The target was a 4-oxalocrotonate tautomerase family enzyme from Alphaproteobacteria: MPVAKVYVPEGILTPDQRREIIRGIHDVIVGVEKRPANSPTYVLITEIPAGDWGASGNTYVPPT

The starting design was an 83-residue minibinder: SDEEEFSEEIKKRYPAITNIEVDLEKSKLAKEILKKLLIFIIDFFLKLKSKKLVAVEAEVGGYTIIIPIDLKKNKVKVKLKKN

Folding the sequences together gives this model.
């Protein structure tokens, strides 16, 4: 059962862009594995609030 | 090596990505998924015209694929591990 998790800064994606990511990742996984039509593949989006993302030991604040 | 070929292909496709780190296990299926995922994710986030941090983690076919991307530093890191 494939599971994909996408971590993005909070506030950078529109609803249409969220649907585009989910569909695009799903189609890559299903297309390569040749999965049955009824086999579940999960794509989850996790938005990371400002102050919750660390990089190189520093807290990342996304540009607005 | 497979890692060098993968890195060169990504650099050729995306000249703006100046730093790529690749750590691959030997699996044709997992590498194909990883490559297509990476291309989709880079294409998607480059369209946003922003310098963002992004990460994708996928568990597929007994492998874990990890793609942290730093578009602020034009850096991509790719790791493929057997579960």
């Amino acid at each position: 059962m494939p599971v994909a998790k996408v971590y993005v800064p909070e506030g950078i994606l529109t609803p249409d862009q969220r649907r585009e990511i989910i569909r695009g990742i799903h189609d890559v996984i299903v297309g390569v594995e040749k999965r049955p039509a009824n086999s579940p593949t999960y794509v989850l989006i996790t938005e990371i609030p400002a102050g919750d993302w660390g990089a190189s030991g520093n807290t990342y604040v996304p540009p607005t | 090596s497979d890692e060098e070929e993968f890195s060169e292909e990504i650099k050729k496709r995306y000249p703006a990505i100046t730093n790529i780190e690749v750590d691959l296990e030997k699996s044709k299926l997992a590498k194909e998924i990883l490559k297509k995922l990476l291309i989709f994710i880079i294409d998607f986030f480059l369209k946003l015209k922003s310098k963002k941090l992004v990460a994708v983690e996928a568990e597929v076919g007994g492998y874990t694929i990890i793609i942290p991307i730093d578009l602020k530093k034009n850096k991509v890191k790719v790791k493929l591990k057997k579960n």

The site comprised a helix and a strand of the target, with neighboring loops. The binder's second helix lay against the target helix spanning Q17 to E33, while binder A55, E57 and E59 paired through backbone hydrogen bonds with target Y7, K5 and V3. All structures and binding effects described here were computed, not measured. Each variant was built on and compared with the baseline, the best design up to that point.

The first variant, A55I with V56R, was a poorer predicted binder. Binder A55 had rested against and hydrogen-bonded to target Y7, which isoleucine scarcely reached, and position 56 shifted from target V6 to Y7. Disturbed strand pairing was a plausible cause, although neither substitution was isolated.

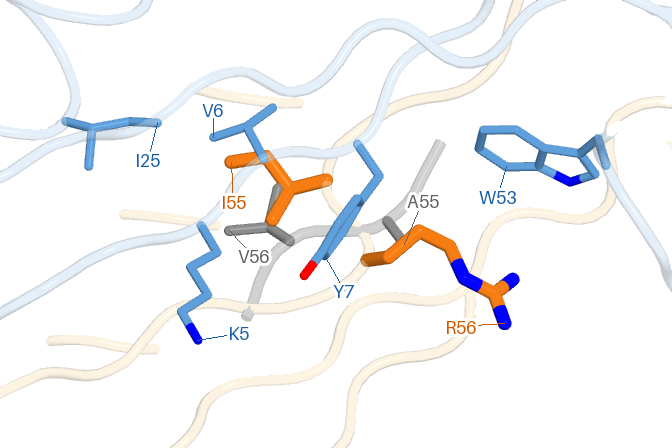
Binder A55I and V56R are shown with target K5, V6 and Y7, with old side chains gray, new ones orange and target residues blue. In every panel, a dashed line is a polar contact in that particular model; the description keeps to bonds found in a majority of the models.

With S50Y, the modelled interaction got stronger. Serine in this binder loop had no consistent partner, whereas tyrosine lay against target P9 and I12, suggesting that its ring usefully covered a nonpolar patch. Nearby, binder L48 reached target Q17, and binder K52 left target I12 for Y60. This variant became the baseline.

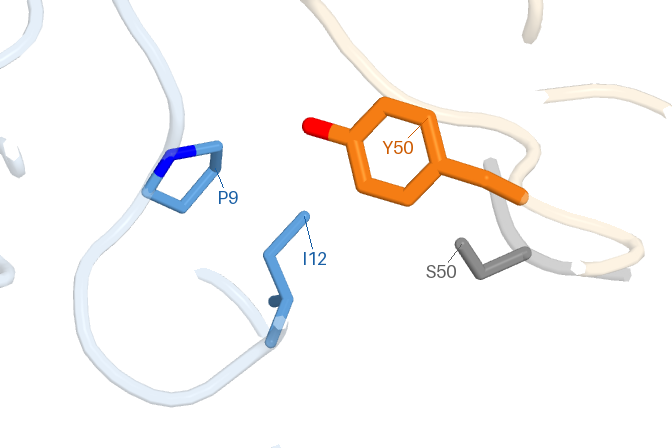
Binder S50Y is shown beside target P9 and I12.

Combining F44N and E57S was predicted to be severely damaging. Binder F44 had contacted target L13, Q17, E20 and I21, but asparagine only grazed E20. In the binder strand, S57 kept the backbone bond to target K5 but lacked glutamate's hydrogen bond to Y7. These contacts did not establish how much either substitution contributed.

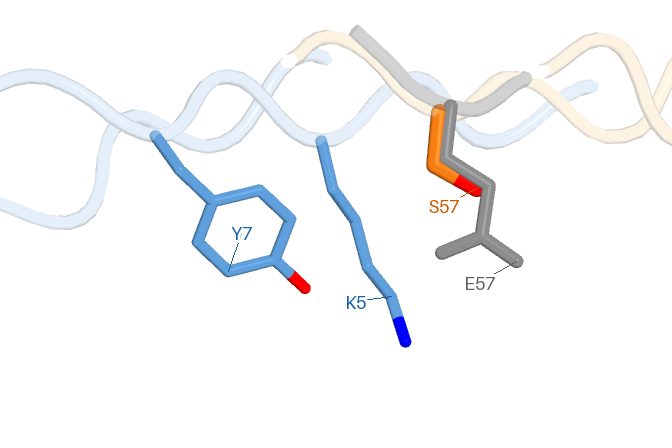
Binder E57S is shown with target K5 and Y7.

The calculation disfavored L48V with A58I. Binder position 48 still met target Q17, and position 58 still met target A4, but binder K36 lost contact with target V28 and V32. The β-branched replacements may have shifted how the helix and strand sat, though their own contacts offered no explanation.

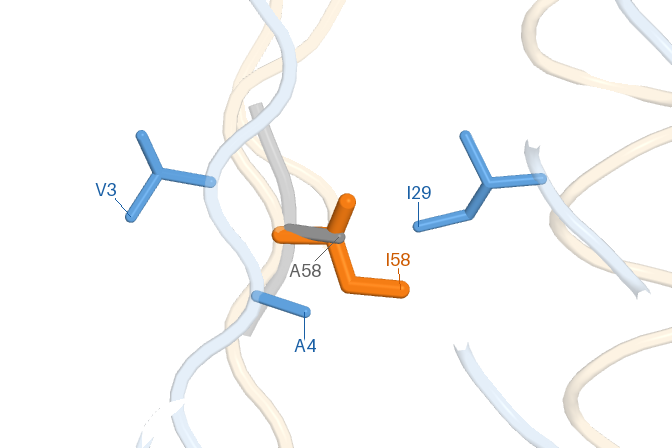
Binder A58I appears among target V3, A4 and I29.

L29Q with E59H was predicted to be tolerated, and the baseline was retained. Binder Q29 kept leucine's contact with target E33 but not with V32. Binder H59 preserved the bond to target V3, as was reasonable for an interaction made by backbone atoms.

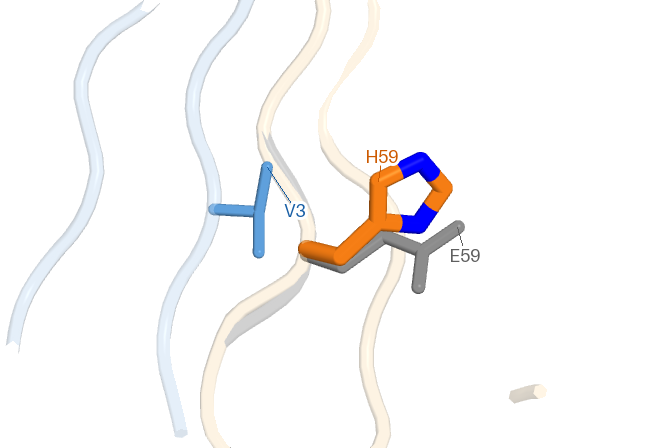
Binder E59H is shown next to target V3.

F44Y left the modelled interaction about the same and was not adopted. The added hydroxyl allowed a hydrogen bond to target E20, but contact with target L13 disappeared, as did the salt bridge from binder K47 to target E20. The new bond thus brought no net benefit.

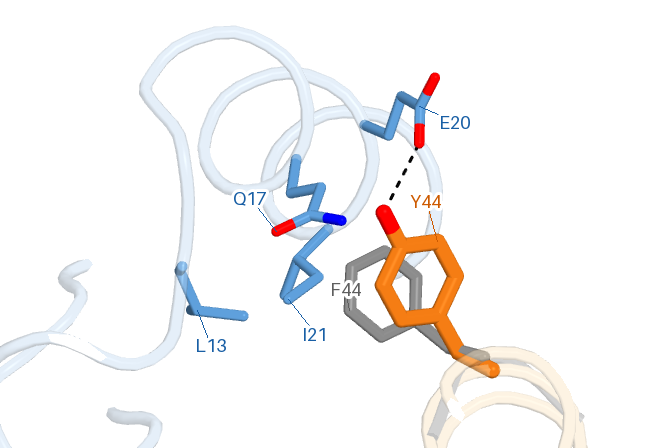
Binder F44Y is shown with target L13, Q17, E20 and I21.

L48Y was predicted to be neutral, so leucine stayed. Tyrosine maintained this helix position's contact with target Q17 and extended to hydrogen-bond with E20, while binder K52 parted from target Y60. A surface hydrogen bond competes with water, which may have limited its value.

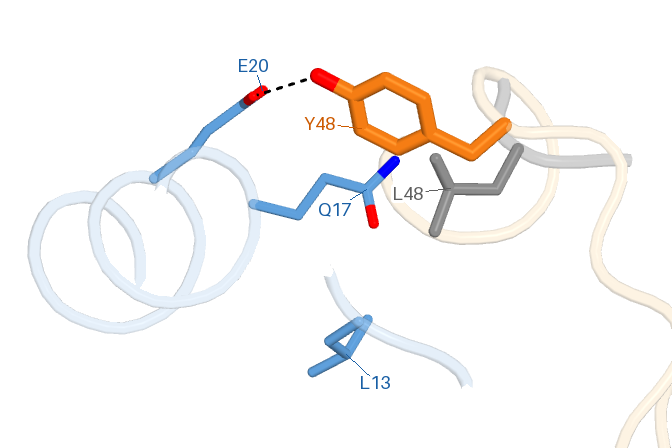
Binder L48Y appears beside target L13, Q17 and E20.

The variant carrying L29K and K52G was a better predicted binder. Both positions largely withdrew from the interface, 29 from target V32 and E33, and 52 from target Y60 and P63. Binder L53 gained a backbone hydrogen bond to target Y60, while binder K47 lost its salt bridge. Glycine's flexibility may have let the loop settle, but its effect was not isolated. Both substitutions entered the baseline.

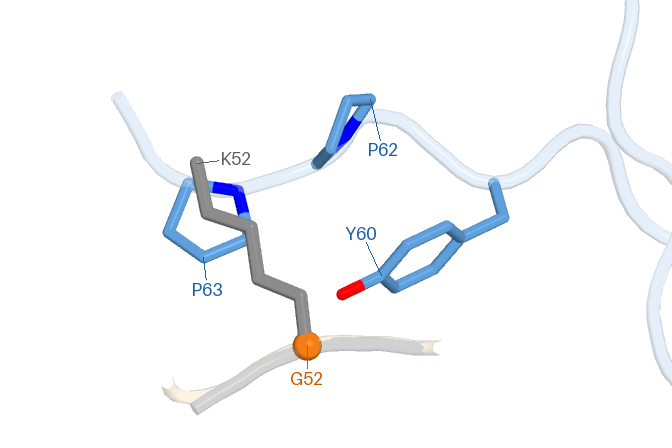
Binder K52G is shown with target Y60, P62 and P63.

Y50N made the modelled interaction weaker. Binder Y50 had spanned target P9, I12 and P63, whereas asparagine reached only I12. Hydrogen bonds from binder L53 to target Y60 and from binder E57 to target Y7 also vanished. A small polar side chain apparently could not replace an aromatic face against the prolines.

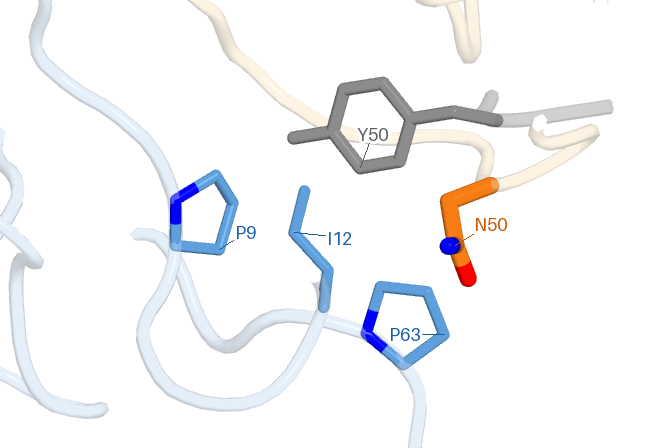
Binder Y50N is shown among target P9, I12 and P63.

Together, F44L and E57D were predicted to be tolerated, leaving the baseline in place. Binder L44 retained target E20 and I21 but lost Q17. The shorter D57 kept its backbone pairing with target K5 while losing the bond to Y7, which therefore seemed dispensable here. Binder K47 regained its salt bridge to target E20.

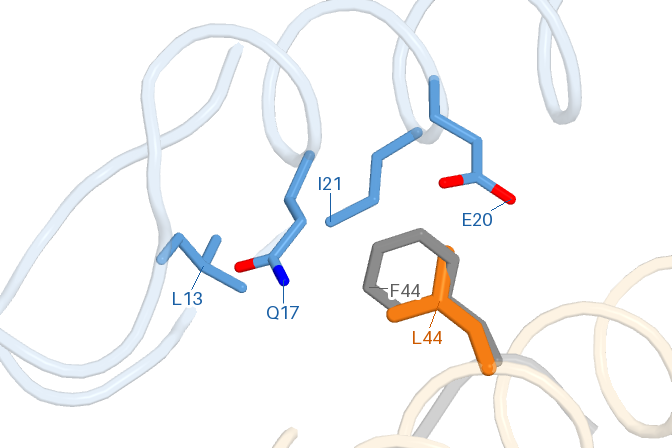
Binder F44L appears with target L13, Q17, E20 and I21.

The calculation neither favored nor disfavored L53R with E57Q, and the pair was not kept. Like leucine, binder R53 lay against target W53 and Y60, perhaps using its aliphatic stem, and it preserved the backbone bond to Y60. Binder Q57 remained paired with target K5 but no longer bonded to Y7.

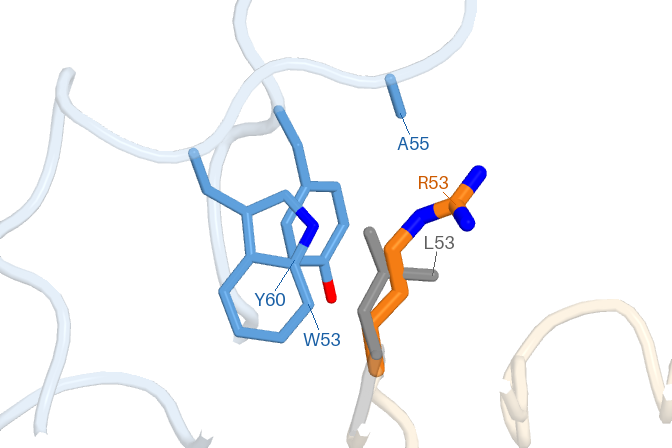
Binder L53R is shown with target W53, A55 and Y60.

F44N alone made little difference to predicted binding and was not retained. Phenylalanine's packing against target Q17, E20 and I21 dwindled to glancing contact with E20 and I21, so the ring appeared unnecessary in this baseline. The earlier severe loss could have reflected E57S, the combination, or the different baseline.

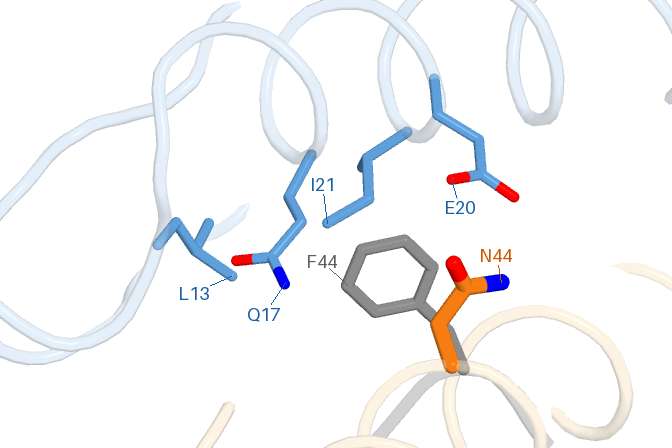
Binder F44N is shown beside target L13, Q17, E20 and I21.

F40Y with K51L gave a comparable predicted binder, and the baseline stood. Binder Y40 kept the ring's contacts with target I21, G24 and I25 and added a hydrogen bond to the E20 backbone. Position 51 remained marginal to target Y60 and P63. Elsewhere, binder K36 left target V28, and binder E57 lost its bond to target Y7.

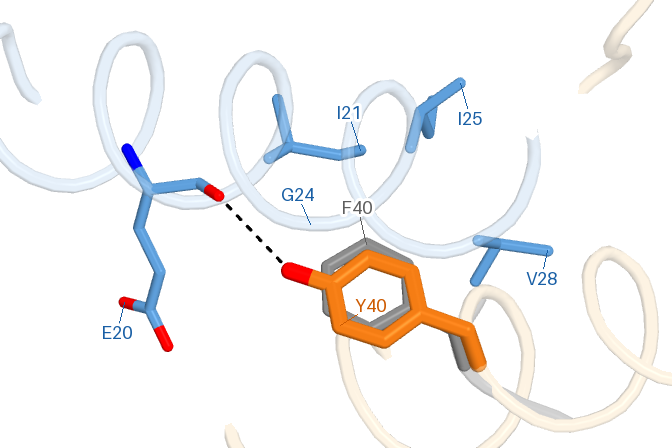
Binder F40Y appears with target E20, I21, G24, I25 and V28.

Pairing K36V with Y50L was predicted to be damaging. Binder V36 preserved lysine's contacts with target V28 and V32, but L50 held only target I12, losing P9 and P63. The bonds to target Y60 and Y7 that had vanished with Y50N were lost again. That resemblance implicated removal of the ring, without excluding a contribution from K36V.

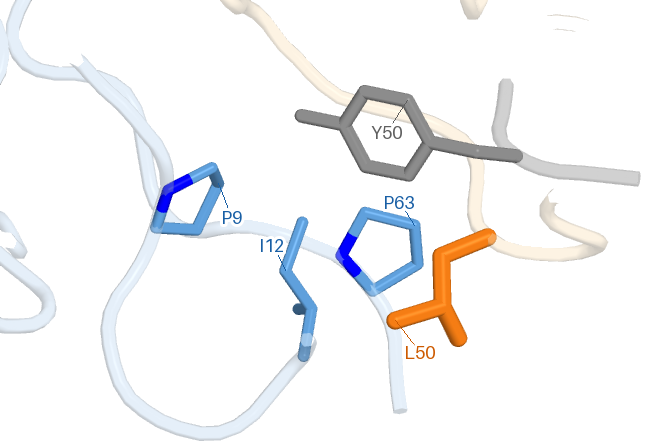
Binder Y50L is shown with target P9, I12 and P63.

With K36G and F40Y, the modelled interaction was essentially unchanged, and neither was carried forward. Glycine gave up target V32 and only brushed V28, while binder Y40 again kept its packing and bonded to the target E20 backbone. Either the lysine contributed little or the tyrosine compensated for its loss.

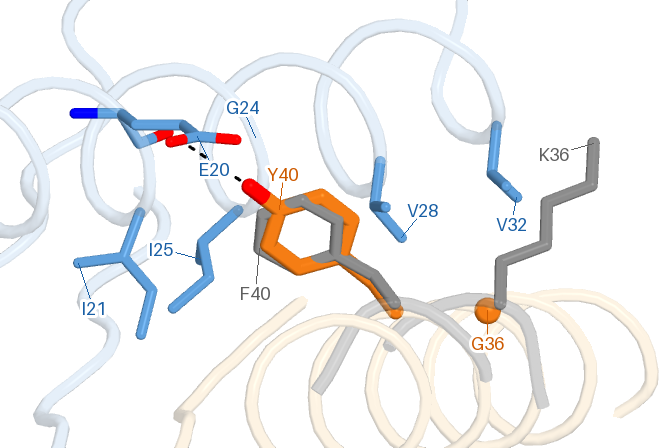
Binder F40Y and K36G are shown with target E20, I21, G24, I25, V28 and V32.

F44L by itself was predicted to be tolerated and did not displace the baseline. Leucine kept target E20 and I21 but not Q17, and binder V60 gained contact with target I29. The result again suggested considerable latitude at position 44.

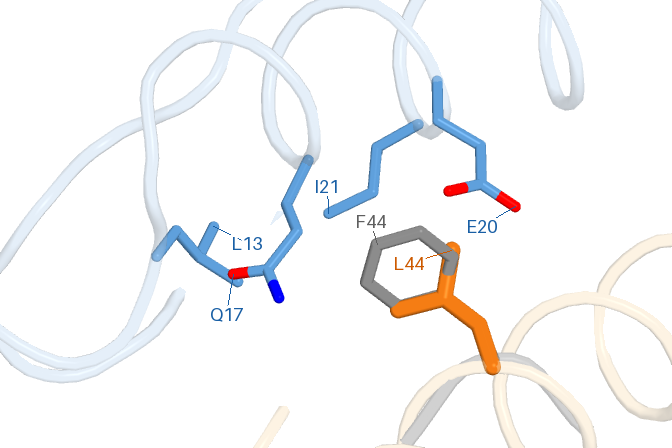
Binder F44L is shown among target L13, Q17, E20 and I21.

The best design combined L29K, S50Y and K52G, had a confidently modelled interface, and was a far better predicted binder than the starting design: SDEEEFSEEIKKRYPAITNIEVDLEKSKKAKEILKKLLIFIIDFFLKLKYKGLVAVEAEVGGYTIIIPIDLKKNKVKVKLKKN

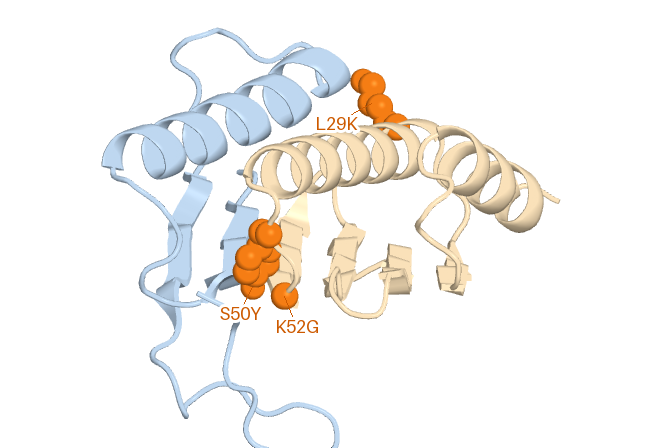
The final complex is shown with the target pale blue, the binder pale orange and side chains that differ from the start as orange spheres.

Overall, the predictions favored tyrosine at binder position 50, covering target P9, I12 and P63, and glycine at 52 together with lysine at 29. The interface rested on backbone pairing through binder positions 55, 57 and 59, with compact nonpolar residues favored at 55, 56 and 58. Binder I33, L37, F40 and F45 supplied a hydrophobic face against the target helix, although of these only F40 was varied, and only to another aromatic residue. Binder position 53 accepted leucine or arginine against target W53 and Y60, and position 44 was permissive when changed alone. Extra hydrogen bonds to target E20 offered no predicted gain. The calculations argued against removing the ring at binder position 50, and against the pairs A55I with V56R, L48V with A58I and, especially, F44N with E57S.